# Side-chain replacements in a minibinder against elongation factor 1-beta

Target, elongation factor 1-beta from Candidatus Altarchaeales: MGKEIKKFNTVAKLRIMPKGTDVDLKKMESDIREILSKCRSSKFHSSEIKPIAFGLSALETVILITEADSELEGIEDKISDLPYAESVTETDIYLLSDIKIYTLRANYYT

Starting binder, 93 residues: GPPVDAAELERMAREAFDLFVELGMPGLANMIDQMFFPGGGDTVARLAALPEARKRQIKRDAEAFLAQLREQRRAVAERARRRAIARGEIPPN

Predicted starting complex, target first:
Amino acid sequence: MGKEIKKFNTVAKLRIMPKGTDVDLKKMESDIREILSKCRSSKFHSSEIKPIAFGLSALETVILITEADSELEGIEDKISDLPYAESVTETDIYLLSDIKIYTLRANYYT
Amino acid sequence: GPPVDAAELERMAREAFDLFVELGMPGLANMIDQMFFPGGGDTVARLAALPEARKRQIKRDAEAFLAQLREQRRAVAERARRRAIARGEIPPN
């Protein structure tokens, strides 16, 4: 039965801090999409510009990856190499099997 | 509620600066310096003169963000500790 096509089994949430308040975060999103388009083990899912503090906003990006940690590190390195990016932080990493638990928690209340 | 203490806002800005330097974010450290400490004058007096609603927003946003930066510093320190344990340089506790 030959090799399976790569399966995305992991959700990674990244927070990218720009170097200052004047960085075009939509441009940053576009550059991240380009980086991911060249990586067969990853897929862009979504992003959000999130106000933080001191007039600063961050770009929070959700990507799907196959489970190799070295692939995520390579993606983070490429994003960090963008001239206007100050830092990349993994804010959450989930297995897709765990998403069901998160959804139940979010719906449980109130 | 009670008025925001401008000296507290200055201390929060200084903590943000220090954390950005410690975490290797010199561009954001410079942003704080330019925004809150632009040379000469009294930062506390400048902050005290802001509208109260704006001071409250700065405080709320800064509190949440400083908590995130402290967590990032803790995570970095924990990774370094685990590596030192793996190399036999310190005990597991």
């Amino acid at each position: 039965m030959g090799k399976e096509i790569k399966k995305f089994n992991t959700v990674a949430k990244l927070r990218i801090m720009p170097k200052g308040t004047d960085v075009d975060l939509k441009k940053m999103e576009s550059d991240i999409r380009e980086i991911l388009s060249k990586c067969r083990s990853s897929k862009f899912h979504s992003s959000e510009i999130k106000p933080i503090a001191f007039g600063l906003s961050a770009l929070e990006t959700v990507i799907l990856i196959t489970e190799a940690d070295s692939e995520l590190e390579g993606i983070e390195d490429k994003i960090s190499d963008l001239p206007y990016a100050e830092s990349v932080t993994e804010t959450d990493i989930y297995l897709l099997s765990d998403i069901k638990i998160y959804t139940l928690r979010a719906n449980y209340y109130t | 509620g009670p008025p925001v203490d401008a000296a507290e806002l200055e201390r929060m800005a200084r903590e943000a600066f220090d954390l950005f330097v410690e975490l290797g974010m010199p561009g954001l450290a410079n942003m704080i310096d330019q925004m809150f400490f632009p040379g000469g004058g009294d930062t506390v007096a400048r902050l005290a003169a802001l509208p109260e609603a704006r001071k409250r927003q700065i405080k709320r946003d800064a509190e949440a963000f400083l908590a995130q930066l402290r967590e990032q510093r803790r995570a970095v320190a924990e990774r370094a500790r685990r590596r030192a344990i793996a190399r036999g340089e310190i005990p597991p506790n």

The site lay mainly on the target's strands and adjoining loops. There, Met17, Ile52, Ala53, Phe54 and Leu56 offered nonpolar surface, while Arg15, Lys19 and the stretch from Glu86 to Glu90 supplied polar groups. A target helix added the acidic Glu73 and Glu76. The binder faced the site chiefly with helices 2 and 4.

All structures and binding effects described here were predicted by computation, and none was measured. Each candidate was compared with its parent, the best design up to that point.

## 1. M25H+G27R+Q68Y

In the starting binder, loop residue Met25 lay against target Glu86, and Gly27 in helix 2 made a backbone hydrogen bond to it. Gln68 in helix 4 hydrogen-bonded to target Arg15. The prediction for the three replacements was sharply reduced binding.

No reliable bound structure emerged, so the loss could not be traced to any one change. The parent was kept.

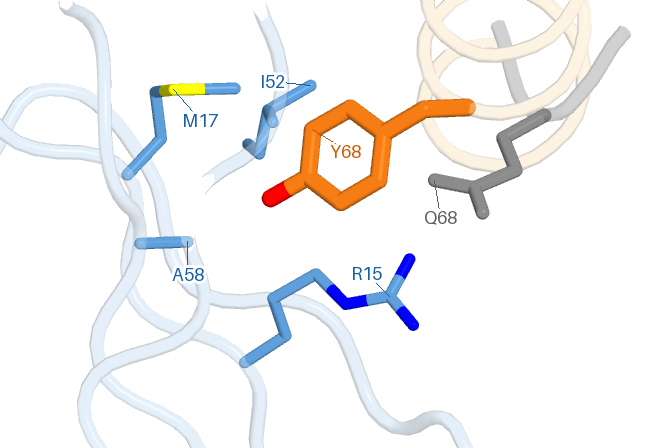
Q68Y near target Arg15, Met17 and Ile52, with the old side chain in gray, the new one in orange and target residues in blue. The close-ups each come from a single predicted structure, whose polar contacts are dashed; the discussion ignores those that don't recur across predictions.

## 2. I32R

Binder Ile32, in helix 2, rested on target Phe54. Arginine here was predicted to weaken affinity greatly, and was rejected.

The complex could not be modelled with confidence. A charged group was probably a poor fit among the nonpolar side chains surrounding the target's ring, where it would have to shed water.

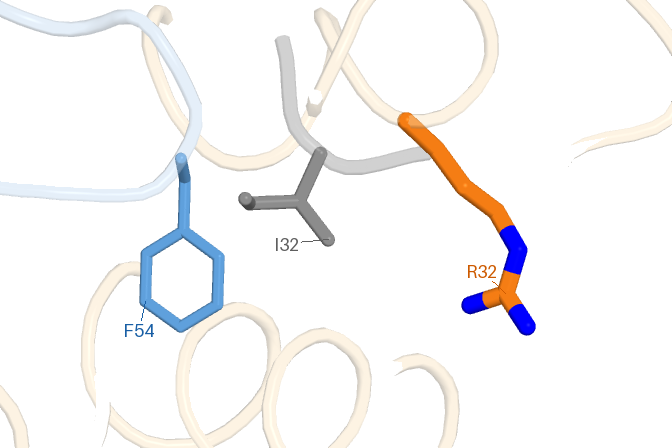
I32R beside target Phe54.

## 3. D61F

Asp61, in binder helix 4, touched target Ala53. With D61F in place, the binder was predicted to fall far short of the parent, which was retained.

Its placement on the target became uncertain, leaving no contacts to explain why the ring was so costly in this background.

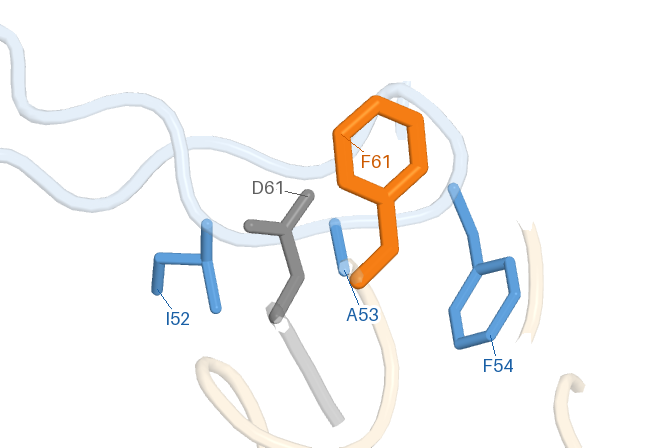
D61F with target Ile52, Ala53 and Phe54.

## 4. Q72Y

Farther along helix 4, Gln72 only grazed target Thr89. Against the parent, the tyrosine variant was computed to be far worse and was dropped.

No dependable binding arrangement was found, and the faint original contact did not account for so large a loss.

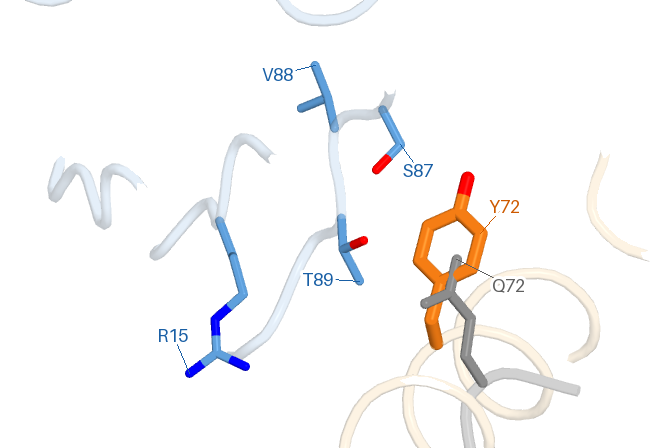
Q72Y with target Arg15, Ser87, Val88 and Thr89.

## 5. L28Y+M31G+D61N

In binder helix 2, Leu28 sat among target Met17, Lys19, Leu56 and Glu86, and Met31 touched target Thr21 and Leu56. Binder Asp61 met target Ala53. Once all three were replaced, the design became a much weaker binder in the prediction and was set aside.

The bound structure was unreliable. Tyrosine may have crowded the leucine's niche, and glycine may have removed packing or loosened the helix, but these effects were not separated.

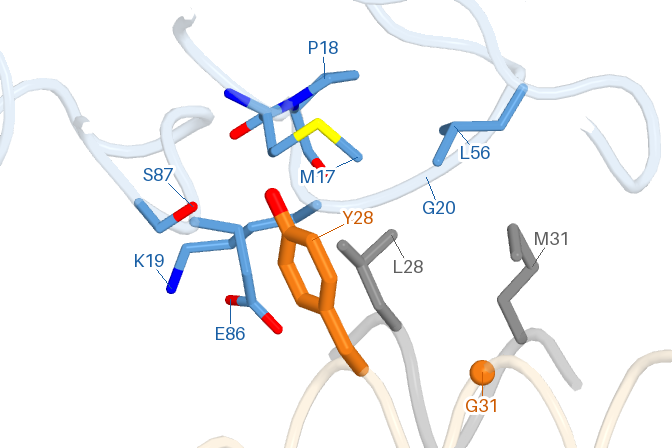
L28Y+M31G laid onto the parent's pose, with target residues including Met17, Lys19, Leu56 and Glu86.

## 6. G27N

Lacking a side chain, binder Gly27 held target Glu86 only by a backbone hydrogen bond. The prediction for asparagine was enhanced binding.

Asn27 kept that bond, added side-chain hydrogen bonding to the glutamate, and lay against both it and target Lys19. Elsewhere, binder Met25 reached target Met17, and binder Gln72 engaged target Thr89. A neutral hydrogen-bond donor probably suited this charged edge of the site. G27N was carried forward.

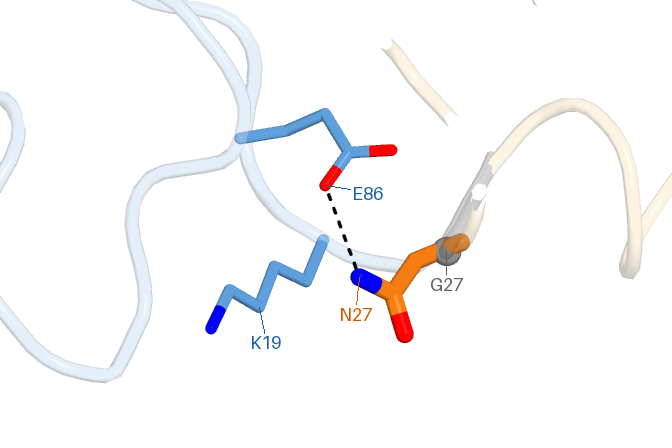
G27N with target Lys19 and Glu86.

## 7. Q68F

In the new parent, Gln68 of helix 4 leaned on target Ile52. Phenylalanine was predicted to improve affinity greatly.

Phe68 covered target Arg15 and Met17 as well as Ile52. Binder Gln72 traded its packing against target Thr89 for a hydrogen bond to target Arg15, and binder Arg82 bonded to the backbone of target Glu90. A nonpolar side chain likely matched the methionine, the isoleucine and the arginine's hydrocarbon stem better than an amide did. Q68F joined the parent.

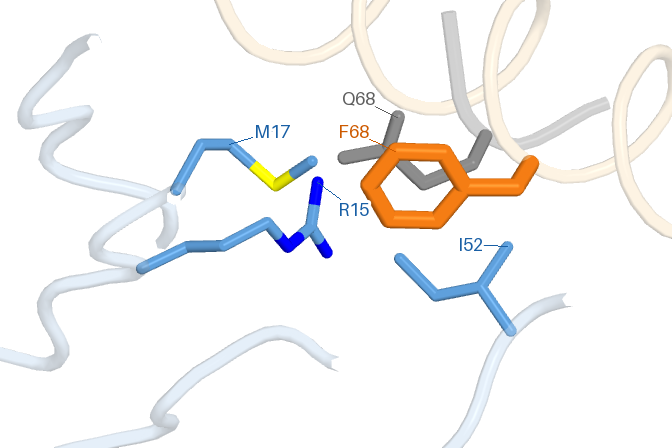
Q68F with target Arg15, Met17 and Ile52.

## 8. N27S

Binder Asn27 touched target Lys19 and both packed against and hydrogen-bonded to target Glu86. With N27S in place, the binder was predicted to match the parent.

Serine lost the packing against the glutamate but preserved the hydrogen bonding, suggesting that a donor mattered more than side-chain size. Asn27 stayed.

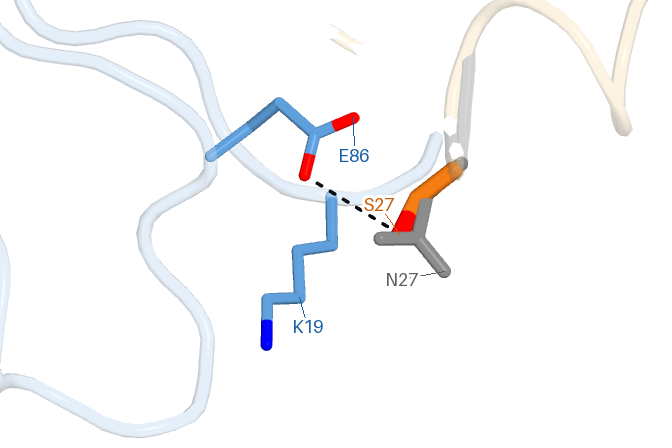
N27S beside target Lys19 and Glu86.

## 9. Q72W

Binder Gln72 now hydrogen-bonded to target Arg15 and Thr89. Against the parent, the tryptophan variant was computed to be about equivalent.

The indole spread over target Arg15, Ile16, Met17, Ser87, Val88 and Thr89, but the glutamine's hydrogen bonds disappeared. Broader packing may simply have repaid the lost polar interactions. The replacement was not adopted.

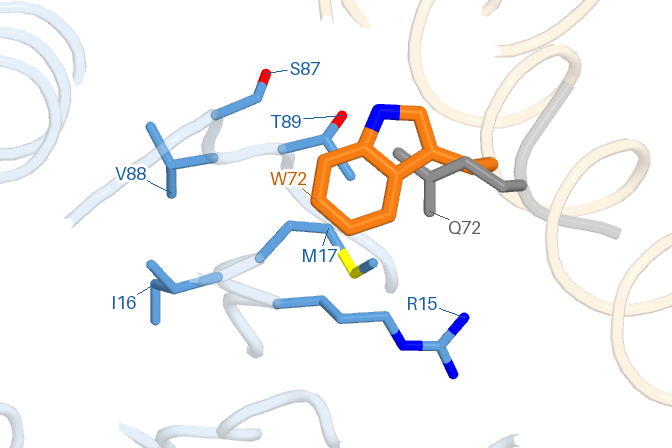
Q72W with target Arg15 to Met17 and Ser87 to Thr89.

## 10. M25Q

The binder's loop residue Met25 lay against target Met17 and Glu86. Once glutamine was introduced, the design was predicted to bind far more weakly.

Gln25 lost contact with target Met17 and hydrogen-bonded to target Ser87, while binder Arg79 gained a salt bridge to target Glu90. The contacts did not clearly explain the drop, but new polar bonds evidently did not guarantee a gain. Met25 was retained.

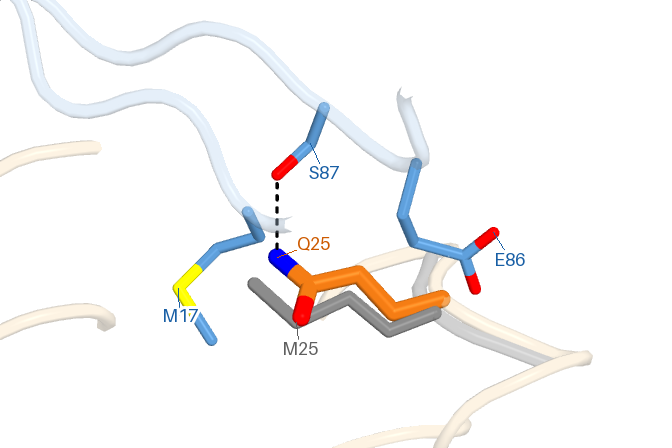
M25Q with target Met17, Glu86 and Ser87.

## 11. D61I

Binder Asp61 touched target Ala53 and Phe54 in this parent. The prediction for isoleucine was essentially unchanged binding.

Ile61 touched only the phenylalanine, and binder Phe36 lost its contact with that ring. Greater hydrophobicity apparently bought no useful packing, and Asp61 remained.

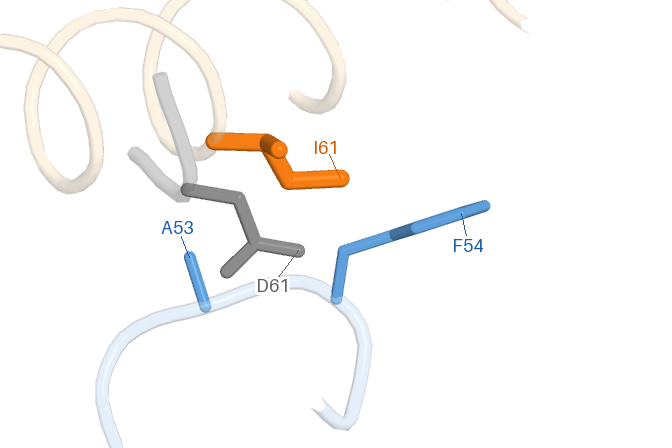
D61I beside target Ala53 and Phe54.

## 12. R79E

Arg79, in binder helix 4, formed a salt bridge with target Glu76 and rested on target Glu90. Reversing its charge left predicted affinity about where it was.

Glu79 sat close to both acids, yet packed against target Thr89 and Glu90 and hydrogen-bonded to the latter's backbone. These contacts, perhaps with screening by water, may have offset the repulsion. The parent kept Arg79.

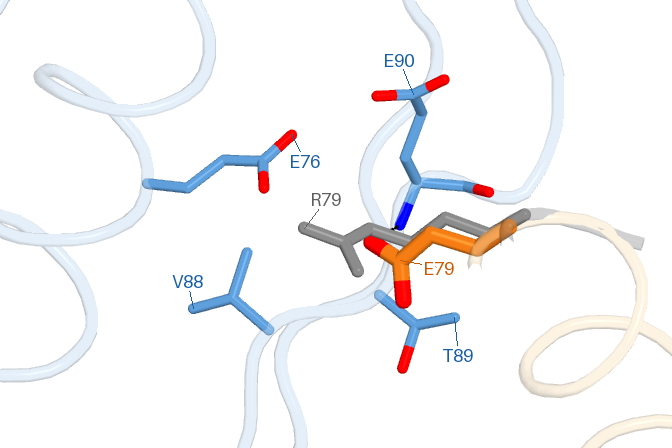
R79E with target Glu76, Val88, Thr89 and Glu90.

## 13. N27H+D61E+R79E

Binder Asn27 engaged target Lys19 and Glu86, Asp61 touched target Ala53 and Phe54, and Arg79 paired with target Glu76. With all three replacements in place, the binder was expected to perform much like the parent.

His27 reproduced the asparagine's contacts, consistent with a preference for a donor. Glu61 added a bond to the backbone of target Phe54, Glu79 behaved as before, and binder Arg83 lost its salt bridge to target Glu73. Small gains and losses may have cancelled, and nothing was carried forward.

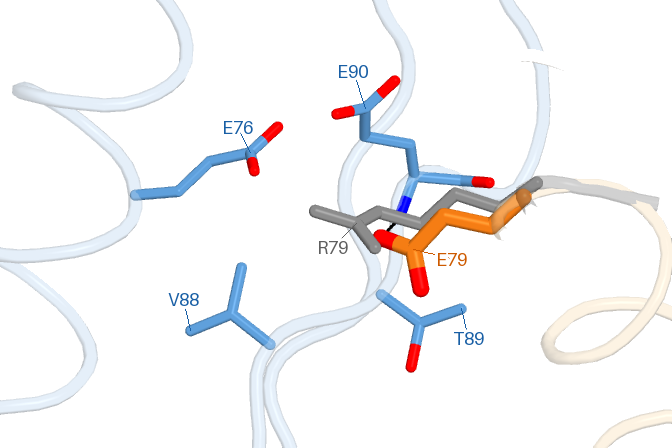
The R79E replacement of this candidate, near target Glu76, Thr89 and Glu90.

## 14. M25S+F68V+V76A

Three binder side chains were shortened: Met25, which touched target Met17 and Glu86; Phe68, which covered target Arg15, Met17 and Ile52; and Val76 in helix 4, which brushed target Thr89. The computed result was roughly equivalent to the parent, which was kept.

Val68 reached the same partners as the ring, suggesting that a smaller nonpolar group could serve. Ser25 touched only target Glu86, and Ala76 made no lasting contact. Losing the contact between binder position 25 and target Met17 was therefore tolerated, at least in this combination.

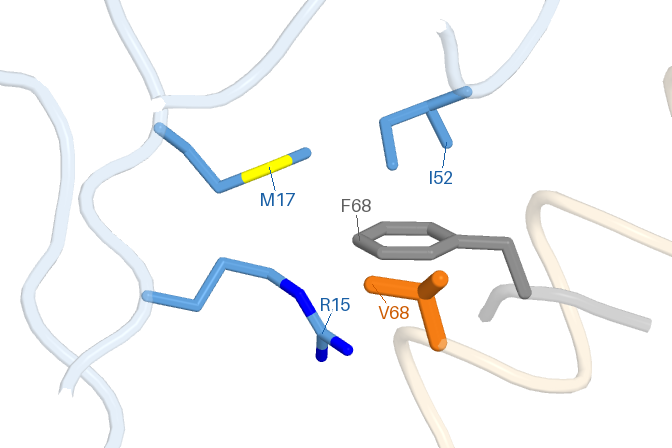
F68V with target Arg15, Met17 and Ile52.

## 15. L28V

Binder Leu28 nestled among target Met17, Lys19, Leu56 and Glu86. Once valine was introduced, the modelled binding was neither appreciably tighter nor weaker.

Val28 gave up the first two partners but kept the others, along with its backbone hydrogen bond to the glutamate. Those remaining interactions were apparently sufficient. Leu28 stayed.

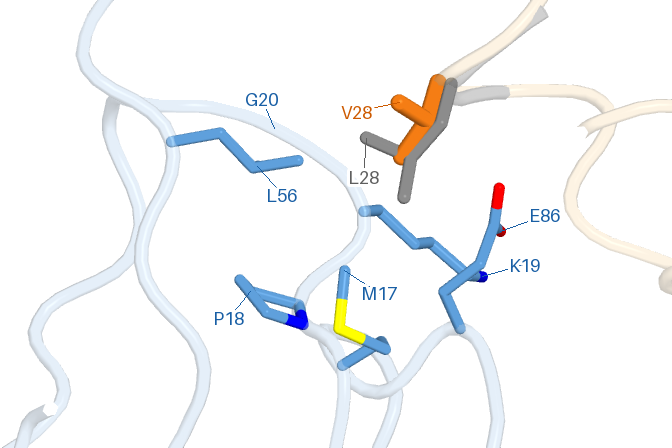
L28V with target residues including Met17, Lys19, Leu56 and Glu86.

## 16. P38A+A62L+F65L

Pro38, in a binder loop, had no persistent target contact. In helix 4, Ala62 touched target Phe54, and Phe65 spanned target Ile52, Ala53, Phe54 and Leu56. The prediction for the combination was enhanced binding.

Both leucines settled against target Phe54 alone, and Ala38 remained off the interface. Binder Arg79 exchanged its salt bridge with target Glu76 for a bond to the backbone of target Val88. Redistributing bulk may have improved the fit around the target's ring, although no replacement could be credited individually. All three were carried forward.

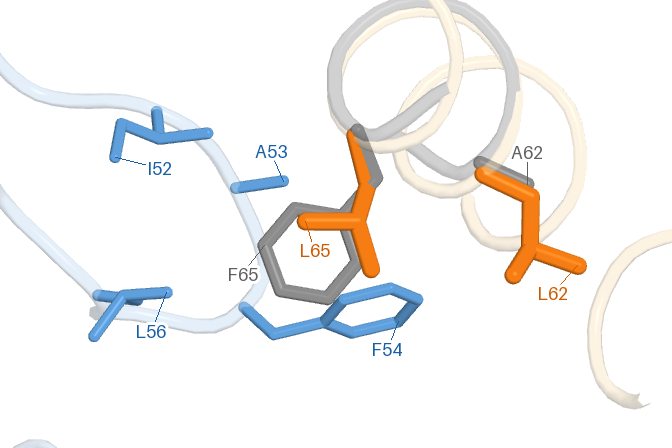
A62L+F65L with target Ile52, Ala53, Phe54 and Leu56.

## 17. F20R+L62Y+R83M

Phe20, in binder helix 1, skimmed target Leu56, and Leu62 rested on target Phe54. Arg83, in helix 4, formed salt bridges with target Glu73, Glu76 and Glu90. Together the replacements were predicted to weaken affinity severely, and they were discarded.

Tyr62 still touched the target's ring, but neither Arg20 nor Met83 held a steady contact. Lost salt bridges, crowding by tyrosine or a disturbed binder fold could each have contributed.

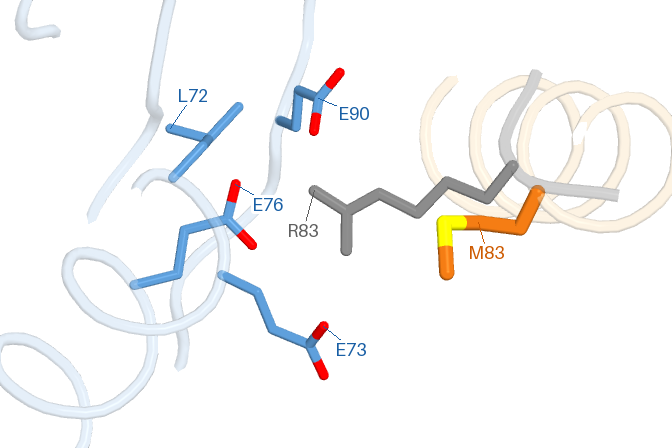
R83M with target Leu72, Glu73, Glu76 and Glu90.

## 18. M25K+F68V+Q72D

Binder Met25 touched target Met17, Glu86 and Ser87; Phe68 covered target Arg15, Met17 and Ile52; and Gln72 bonded to target Arg15 and Thr89. With these replacements in place, the binder was predicted to stay level with the parent.

Lys25 preserved the methionine's packing and hydrogen-bonded to target Ser87. Val68 lost target Met17, while binder Asp72 and Glu71 formed salt bridges with target Arg15. Charge pairing may have compensated for reduced packing. The parent was unchanged.

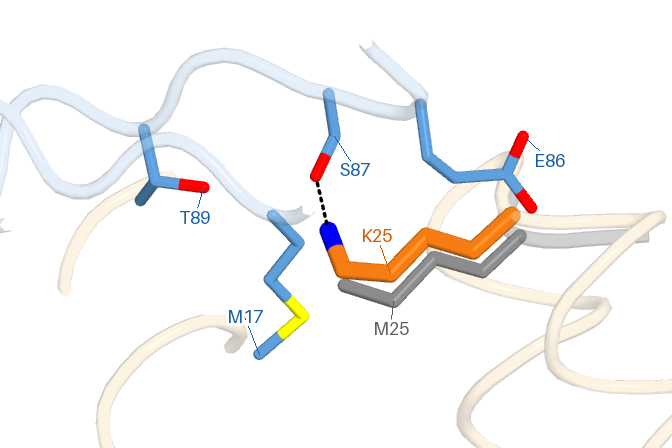
M25K with target Met17, Glu86, Ser87 and Thr89.

## 19. D61F+R83Y+A86K

Along binder helix 4, Asp61 touched target Ala53 and Phe54, Arg83 paired with target Glu73, Glu76 and Glu90, and Ala86 scarcely reached target Asp69. Against the parent, this candidate was computed to be about equivalent and was not adopted.

Phe61 kept the aspartate's partners, Tyr83 hydrogen-bonded to target Glu90, and Lys86 formed a salt bridge with target Glu67, possibly making up for those lost. D61F had been very costly alone in the starting binder, so its effect apparently depended on the surrounding sequence.

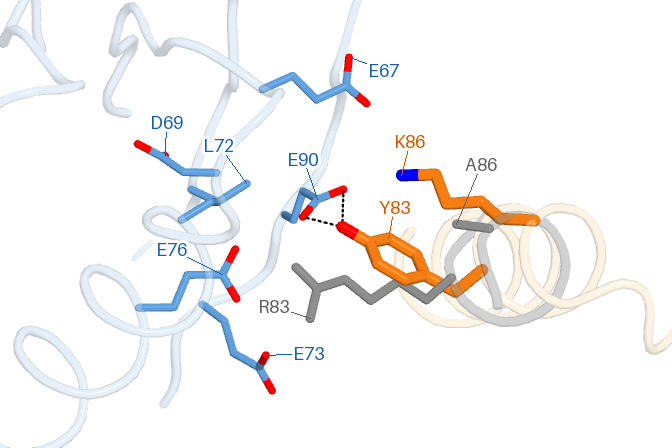
R83Y+A86K with target residues including Glu67, Asp69, Glu73, Glu76 and Glu90.

## The resulting design and the target's preferences

The best design was candidate 16: GPPVDAAELERMAREAFDLFVELGMPNLANMIDQMFFAGGGDTVARLAALPEARKRQIKRDLEALLAFLREQRRAVAERARRRAIARGEIPPN

It carried G27N+P38A+A62L+F65L+Q68F and was predicted to bind far better than the starting binder.

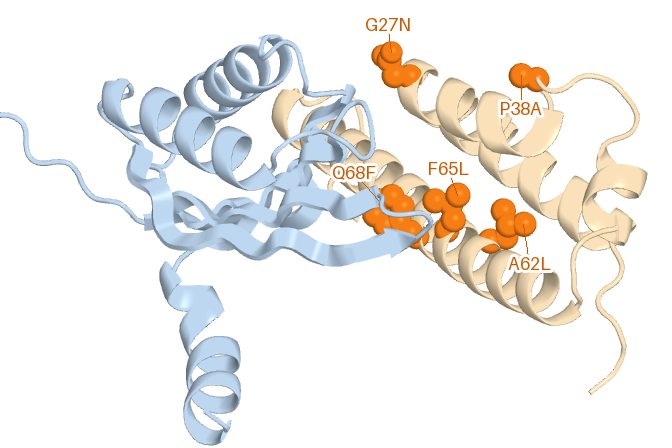
The whole final complex, with the target in pale blue, the binder in pale orange and side chains that differ from the start as orange spheres.

The predictions favored a nonpolar center. Binder Met35, Phe36, Leu62 and Leu65 gathered around target Phe54, and binder Leu28 lay against target Met17 and Leu56. A hydrophobic residue suited binder position 68, over target Arg15, Met17 and Ile52: phenylalanine gave the largest predicted gain, and valine was tolerated in combinations.

Around that center, they favored polar partners. Binder position 27 did best with a hydrogen-bond donor for target Glu86, whether asparagine, serine or, in combination, histidine. Binder Gln72 bonded to target Arg15 and Thr89, and binder Arg82 and Arg83 met the target's acidic patch, although a positive charge at binder position 79 was dispensable.

The clearest replacements to avoid, each strongly disfavored on its own, were I32R beside target Phe54 and M25Q beside target Met17. D61F and Q72Y were also predicted to be damaging in the starting binder, but aromatic residues at both positions were tolerated in later backgrounds, so bulk there needed to be judged afresh in each parent.